The target is a copper chaperone from Eubacteriales, possibly a single domain of it: MESQLILTVNALTEDCAQTIKNALIRINGVENVIINIENKKIYIEYDDEKINEKLIRETIEDEGYEVK

The starting binder is a nanobody, numbered sequentially along its chain: EVQLQASGGGLVQAGGSLRLSCAASGRTSSTSNMAWFRQAPGKEREFVTAIFVRIGITSYTDSVKGRFTISRDNAKNTVYLEMNSLKPEDTAVYYCATLGRGLIINSPSAKDVRYWGQGTQVTVSS

Modelled complex:
Amino acid sequence: MESQLILTVNALTEDCAQTIKNALIRINGVENVIINIENKKIYIEYDDEKINEKLIRETIEDEGYEVK
Amino acid sequence: EVQLQASGGGLVQAGGSLRLSCAASGRTSSTSNMAWFRQAPGKEREFVTAIFVRIGITSYTDSVKGRFTISRDNAKNTVYLEMNSLKPEDTAVYYCATLGRGLIINSPSAKDVRYWGQGTQVTVSS
């Protein structure tokens, strides 16, 4: 089933955004990742039968970024 | 596979308006991230605007903000570009495109395009 998630990363820079995007699109079940640096939001569409919000958050945190 | 058919271009005087259409057919599940690019003579294709239908957001390059509006009619699988207050520097071939699944909305480029449509010429005379 398709689910959507919107996350905020306060320290979202262009380099940070590339790192996060690349890490997320590799995850089986992540179908779309859109990052807006200006409002510091990450929009994620995913298959909740394959992955969940907790793993998505952990992936970003493992790259060294704090998710609100 | 996706096919994109752009139309609505033409010649208009500065200050005028045009509405471009881009009809999508084929595997339309791949059309949730759609964009317009343009290419002026002697220049590279450049990003104009995008719509991300399922997440409900839009993005515009700075030079068109407040003048151009992107929208989508999901029932017709068609994306529109309403262009107002046109300037000679808007003269270009306009391309409808689908975007891939990982994007930084602030700097889309031709490398982010999955499928290109054929272009439609917009000419703005002074």
């Amino acid at each position: 089933m398709e689910s959507q998630l919107i996350l905020t990363v306060n320290a979202l820079t262009e380099d940070c955004a590339q790192t996060i995007k690349n890490a997320l699109i590799r995850i089986n079940g992540v179908e779309n990742v859109i990052i807006n640096i200006e409002n510091k939001k990450i929009y994620i569409e995913y298959d909740d039968e394959k992955i969940n919000e907790k793993l998505i958050r952990e992936t970003i945190e493992d790259e060294g970024y704090e998710v609100k | 596979e996706v096919q994109l058919q752009a139309s609505g271009g033409g010649l208009v005087q500065a200050g005028g308006s045009l509405r471009l259409s881009c009809a999508a057919s084929g595997r339309t599940s791949s059309t949730s991230n759609m964009a317009w690019f343009r290419q002026a003579p002697g220049k590279e294709r450049e990003f104009v605007t995008a719509i991300f239908v399922r997440i409900g957001i839009t993005s515009y390059t700075d030079s068109v903000k407040g003048r151009f509006t992107i929208s989508r009619d999901n029932a017709k699988n068609t994306v529109y570009l309403e262009m107002n207050s046109l300037k000679p520097e808007d003269t270009a071939v306009y391309y409808c495109a689908t975007l891939g699944r990982g994007l930084i909305i602030n700097s889309p480029s031709a490398k982010d395009v999955r499928y290109w449509g054929q272009g439609t010429q917009v000419t703005v005379s002074s």

All structures and binding effects here are computed, not measured, and may be mistaken.

What do Gly102→Tyr and Ile104→Ser do in the binder's CDR3? Gly102 grazes target Lys21, Ile25, Asn32 and Val33, while Ile104 packs against target Ala17, Gln18 and Ile37.

Result: Predicted binding is much weaker, with no reliable pose, so the starting design remains the reference. Tyrosine may crowd the site, or serine may leave a hydrophobic patch uncovered.

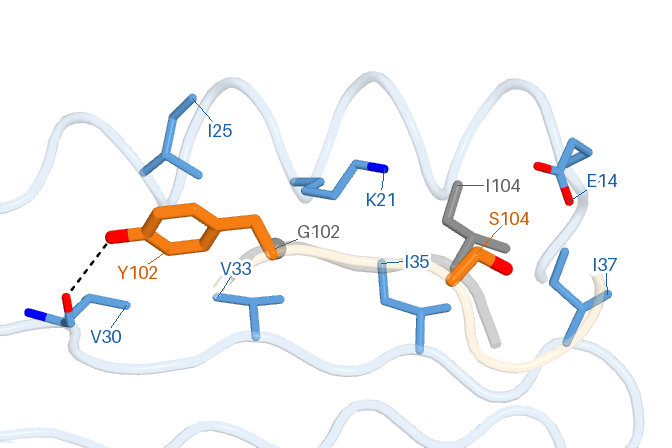
Gly102→Tyr and Ile104→Ser near target Lys21, Ile25 and Ile37, with old side chains gray, new ones orange and target residues blue. These views use one predicted model apiece and draw its polar contacts as dashes; a bond that most other predictions lack is treated as absent in the text.

How does Gly102→Asn fare with Ile57→Val in CDR2, where Ile57 rests on target Tyr43?

Result: Predicted binding is stronger, and this mutant becomes the reference. Asn102 packs on target Ile25 and hydrogen-bonds to the Val33 backbone, while its own backbone bonds to target Lys21 and Asn32. Val57 only brushes the target, and binder Lys65 gains a salt bridge to target Glu38. The new bonds plausibly outweigh contacts lost elsewhere, though neither substitution is tested alone.

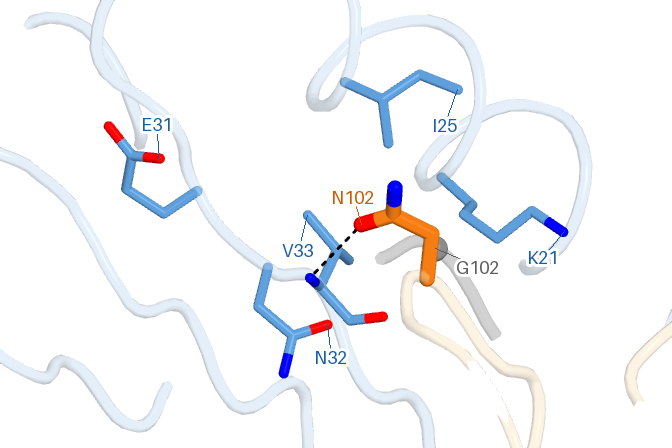
Gly102→Asn beside target Lys21, Ile25, Asn32 and Val33.

What follows from Ser107→Gln, Pro108→Ile and Ser109→Thr in CDR3? Only Ser107 reaches the target, lightly, at Glu14.

Result: The mutant becomes the reference, with stronger predicted binding. Gln107 skims target Glu14, Gln18 and Ile37, and the other two make no lasting contact. Binder Ile104 now also packs on target Lys21. The loop may settle differently, but the contacts offer no clear explanation.

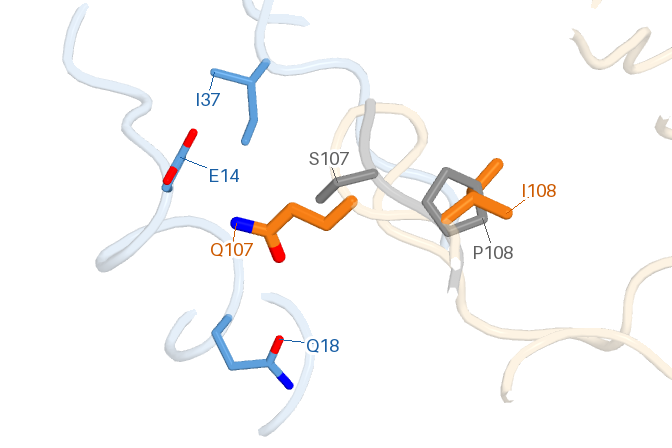
Ser107→Gln and Pro108→Ile with target Glu14, Gln18 and Ile37.

What happens with Asn102→Leu and Ile104→Leu? Asn102 hydrogen-bonds to the target, and Ile104 lies against its helical residues Ala17, Gln18, Lys21 and Ile37.

Result: Predicted binding is far weaker, no dependable pose emerges, and the reference stays. Leucine's side chain cannot make asparagine's hydrogen bond, a likely part of the cost.

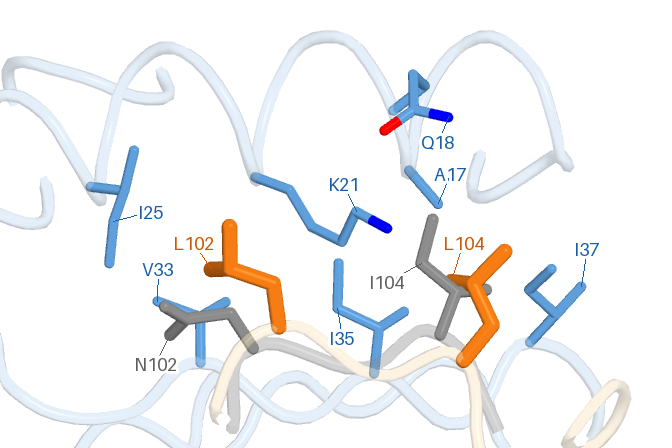
Asn102→Leu and Ile104→Leu among target Ala17, Gln18, Lys21, Ile25 and Val33.

And if Ile104→Leu is paired with Arg101→Met? In CDR3, Arg101 bonds to the backbone of target Glu31 and packs on Asn32.

Result: The reference holds, as predicted binding is weaker. Met101 keeps the packing but loses the bond. Leu104 trades target Lys21 and Ile37 for Ile35, so its different branching may fit less well. The milder loss suggests that Leu102 contributed to the previous one.

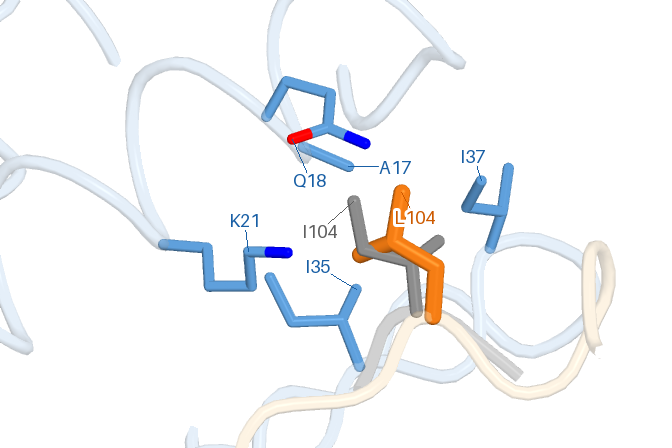
Ile104→Leu against target Ala17, Gln18, Lys21, Ile35 and Ile37.

What is the effect of Asn102→His and Leu103→Phe? Next to Asn102 and its hydrogen bonds, Leu103 pairs backbone to backbone with target Val33 and Ile35.

Result: Predicted binding is much weaker, and both are dropped. Phe103 retains the pairing and packs on target Ile34. His102 still bonds to target Val33, but the bonds to Lys21 and Asn32 vanish, as does the salt bridge from binder Lys65. The rings may displace the loop.

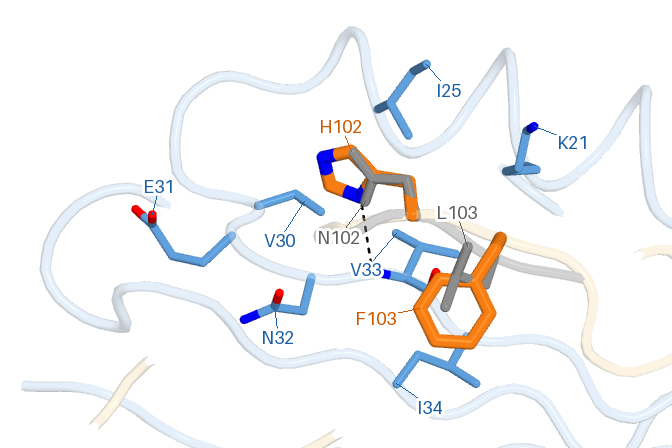
Asn102→His and Leu103→Phe near target Lys21, Asn32, Val33 and Ile34.

How do Asn33→Pro in CDR1 and Arg54→Ser in CDR2 turn out? Binder Asn33 grazes target Ile34, and Arg54 forms salt bridges with target Glu2 and Glu45.

Result: Predicted binding is stronger, making this the new reference. Pro33 has no steady contact, and Ser54 merely brushes target Gln4. The contacts do not explain the gain, though exposed salt bridges often contribute little and proline may stiffen the loop.

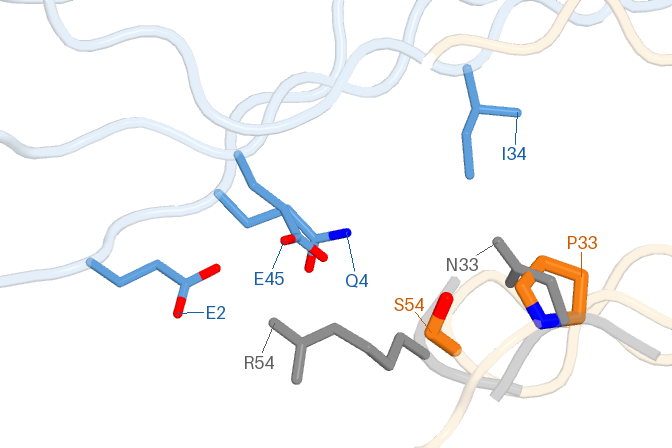
Arg54→Ser and Asn33→Pro with target Glu2, Gln4, Ile34 and Glu45.

What comes of Ser32→Ala in CDR1 with Ala110→Val and Arg114→Asp in CDR3? None of these binder residues steadily touches the target.

Result: Predicted binding is about the same, so the reference is kept. The replacements also stay clear of the target, which probably explains why even a charge reversal is tolerated.

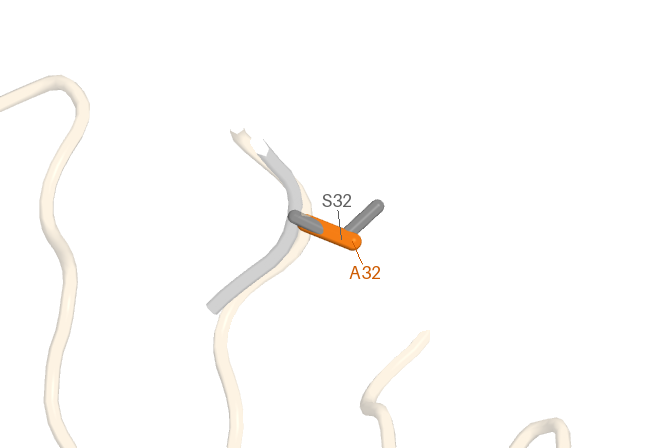
Ser32→Ala, with no target residue close enough to draw.

What about Ile55→Val in CDR2 with Asn102→Gln? Ile55 packs on target Tyr43, and Asn102 bonds to target Lys21, Asn32 and Val33.

Result: The reference stands, because predicted binding is far weaker. Val55 still meets Tyr43. Gln102 packs on target Lys21 and Ile25 without the hydrogen bonds, and binder Arg101 loses its bond to target Glu31. An extra methylene probably misplaces the amide.

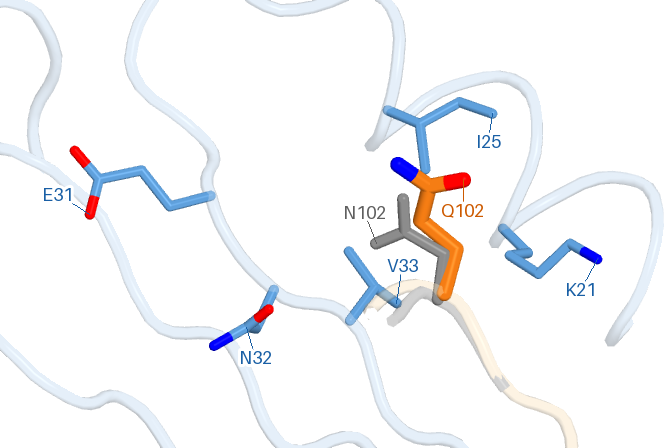
Asn102→Gln beside target Lys21, Ile25, Asn32 and Val33.

How does the binder respond to Phe52→Gly, Arg101→Tyr and Asn106→Ser? Phe52 in CDR2 grazes target Ile34, and Arg101 bonds to target Glu31. Asn106 in CDR3 packs on target Ile37 and bonds to its backbone.

Result: Predicted binding is much weaker, and none is kept. Gly52 loses contact, Tyr101 only packs on target Asn32, and Ser106 scarcely reaches Ile37. Lost hydrogen bonds and a more flexible CDR2 could each contribute.

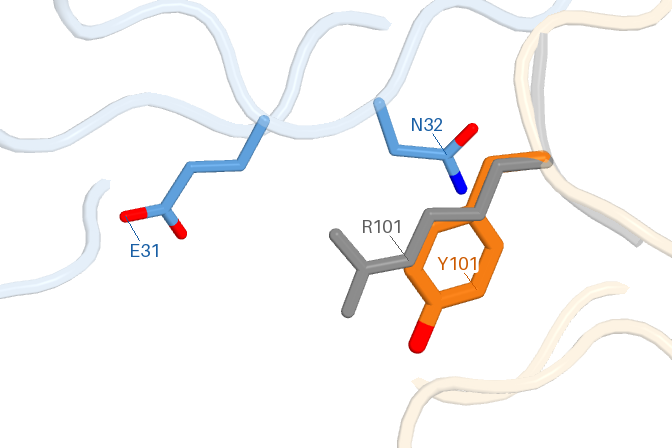
Arg101→Tyr next to target Glu31 and Asn32.

Where do Val57→Leu, Asn102→Asp and Ile104→Asp lead? Val57 brushes target Asn36 and Tyr43, Asn102 bonds to the target's strand, and Ile104 packs on its helices.

Result: With far weaker predicted binding and no trustworthy pose, the mutant is set aside. Asp102 lacks asparagine's side-chain hydrogen-bond donor, and Asp104 would put charge on a largely nonpolar patch. Either could be costly.

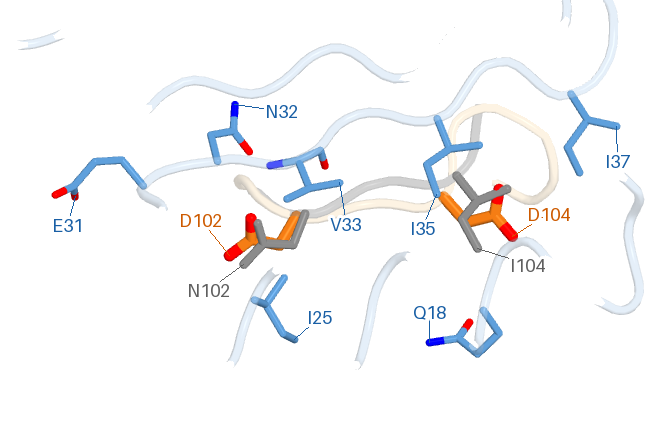
Asn102→Asp and Ile104→Asp overlaid on the reference pose, near target Gln18, Ile25, Val33 and Ile37.

What does Arg101→Tyr do alongside Asn106→Val? The original side chains bond to the target backbone at Glu31 and Ile37, respectively.

Result: Predicted binding is weaker, leaving the reference in place. Tyr101 packs on target Asn32 and Val106 on target Glu14 and Ile37, but both bonds disappear. Packing may be a poor substitute at 106, although tyrosine could share the blame.

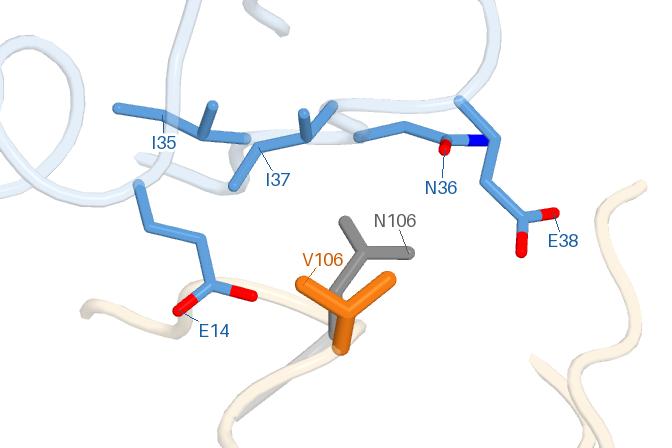
Arg101→Tyr is paired here with the pictured Asn106→Val, near target Glu14, Ile37 and Glu38.

What results from Arg101→Leu, Leu103→Ile and Ile105→Ala? Arg101 touches target Glu31 and Asn32. Leu103 and Ile105 pair with the target strand's backbone, and Ile105 also packs on its Ile34 and Asn36.

Result: Predicted binding is essentially unchanged, and the reference stays. Leu101 loses the Glu31 bond and Ala105 the packing, yet the backbone pairing survives. That pairing seems to matter more than these side chains.

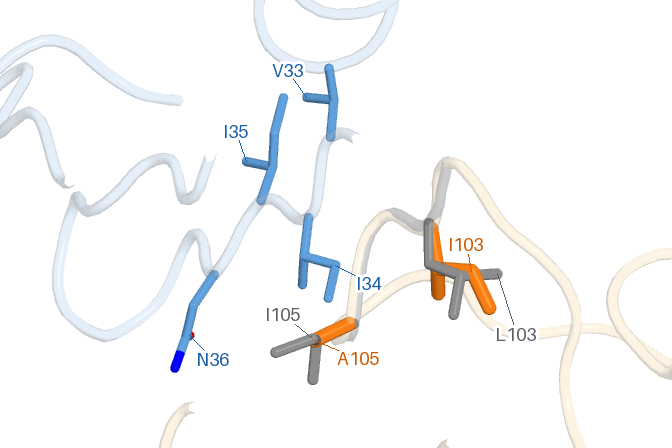
Leu103→Ile and Ile105→Ala along target Val33, Ile34, Ile35 and Asn36.

How do Ser54→Asp, Arg101→Pro and Ile105→Val compare? Ser54 brushes target Gln4, Arg101 bonds to target Glu31, and Ile105 lies on target Ile34 and Asn36.

Result: The reference is retained, with predicted binding about level. Asp54 makes no steady contact, Pro101 grazes target Asn32, and Val105 keeps its backbone bond and Asn36 packing. Arginine's bond again looks dispensable.

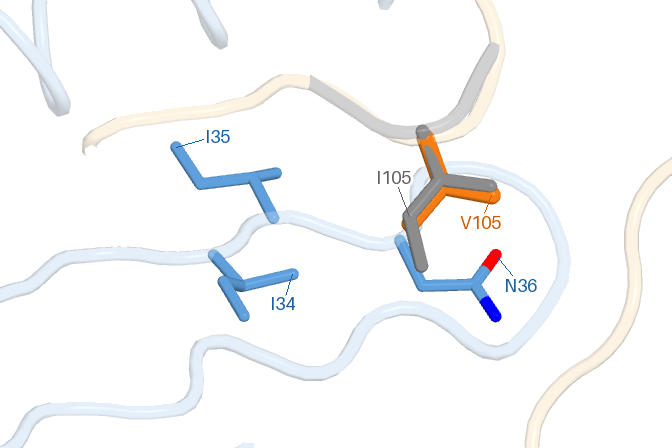
Ile105→Val beside target Ile34, Ile35 and Asn36.

What do Ser54→Thr, Leu103→Thr and Asn106→Asp bring? Ser54 sits lightly on target Gln4, Leu103 pairs with the target strand, and Asn106 bonds to target Ile37.

Result: Predicted binding is much the same, so nothing carries forward. Thr54 stays peripheral and Thr103 preserves the pairing. Asp106 bonds to the backbone of target Ile37 and Glu38, perhaps offsetting repulsion from that glutamate.

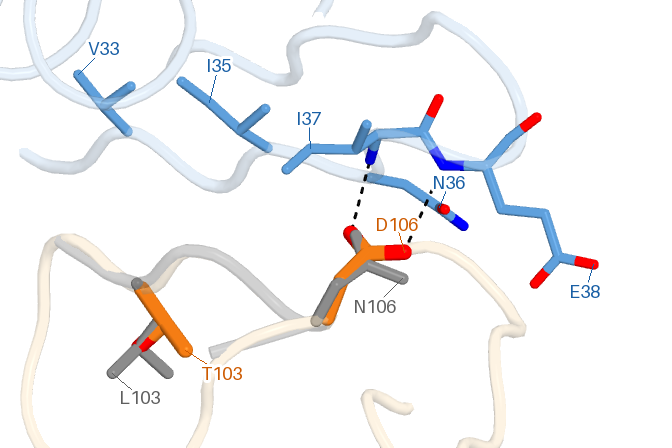
Asn106→Asp and Leu103→Thr near target Val33, Ile35, Ile37 and Glu38.

What is the outcome of Ile55→Phe with Asn102→Thr? Ile55 rests on target Tyr43, while Asn102 bonds to target Lys21, Asn32 and Val33.

Result: Predicted binding is far weaker, and the reference remains. Phe55 spreads over target Gln4, Ile34, Tyr43, Ile44 and Glu45, while Thr102 packs without hydrogen bonding. The wider contact apparently cannot replace those bonds, or the ring itself fits poorly.

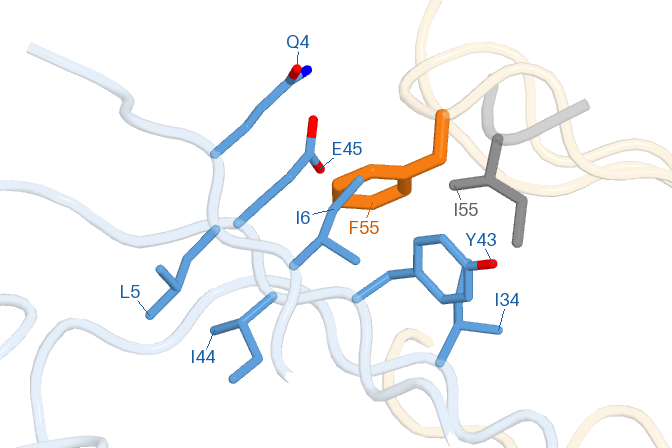
Ile55→Phe among target Gln4, Ile34, Tyr43, Ile44 and Glu45.

The best design combines Asn33→Pro, Arg54→Ser, Ile57→Val, Gly102→Asn, Ser107→Gln, Pro108→Ile and Ser109→Thr. Its modelled interface is confident, and its predicted binding is much stronger than at the start.

Its sequence is: EVQLQASGGGLVQAGGSLRLSCAASGRTSSTSPMAWFRQAPGKEREFVTAIFVSIGVTSYTDSVKGRFTISRDNAKNTVYLEMNSLKPEDTAVYYCATLGRNLIINQITAKDVRYWGQGTQVTVSS

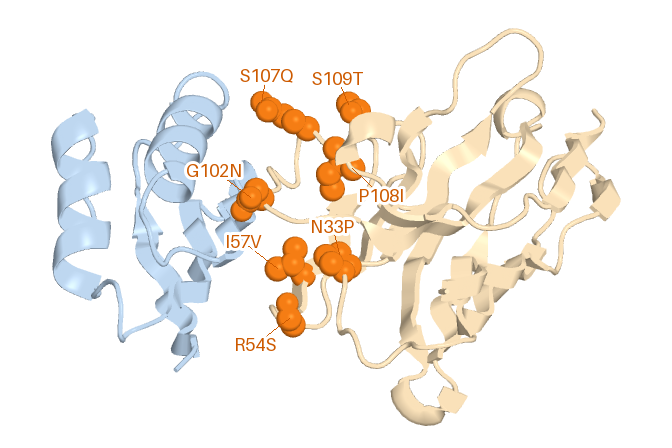
The whole final complex, target pale blue and binder pale orange, with side chains that differ from the start as orange spheres.

For this target, the predictions favor a CDR3 that pairs with the strand at Val33 and Ile35 through the backbone of binder positions 103 and 105, where smaller or branched side chains are tolerated. They favor asparagine at binder 102, since every mutant replacing it has much weaker predicted binding, though always with another substitution present. The binder also does best with isoleucine at 104 against the target's helices, asparagine or aspartate at 106 bonding to the Ile37 backbone, and a hydrophobic residue at 55 on target Tyr43. Binder 101 accepts leucine or proline, and salt bridges from 54 appear unnecessary. The changes to avoid are replacing Asn102, putting serine, aspartate or even leucine at 104, and giving up the hydrogen bond at 106, with tyrosine or methionine at 101 also suspect.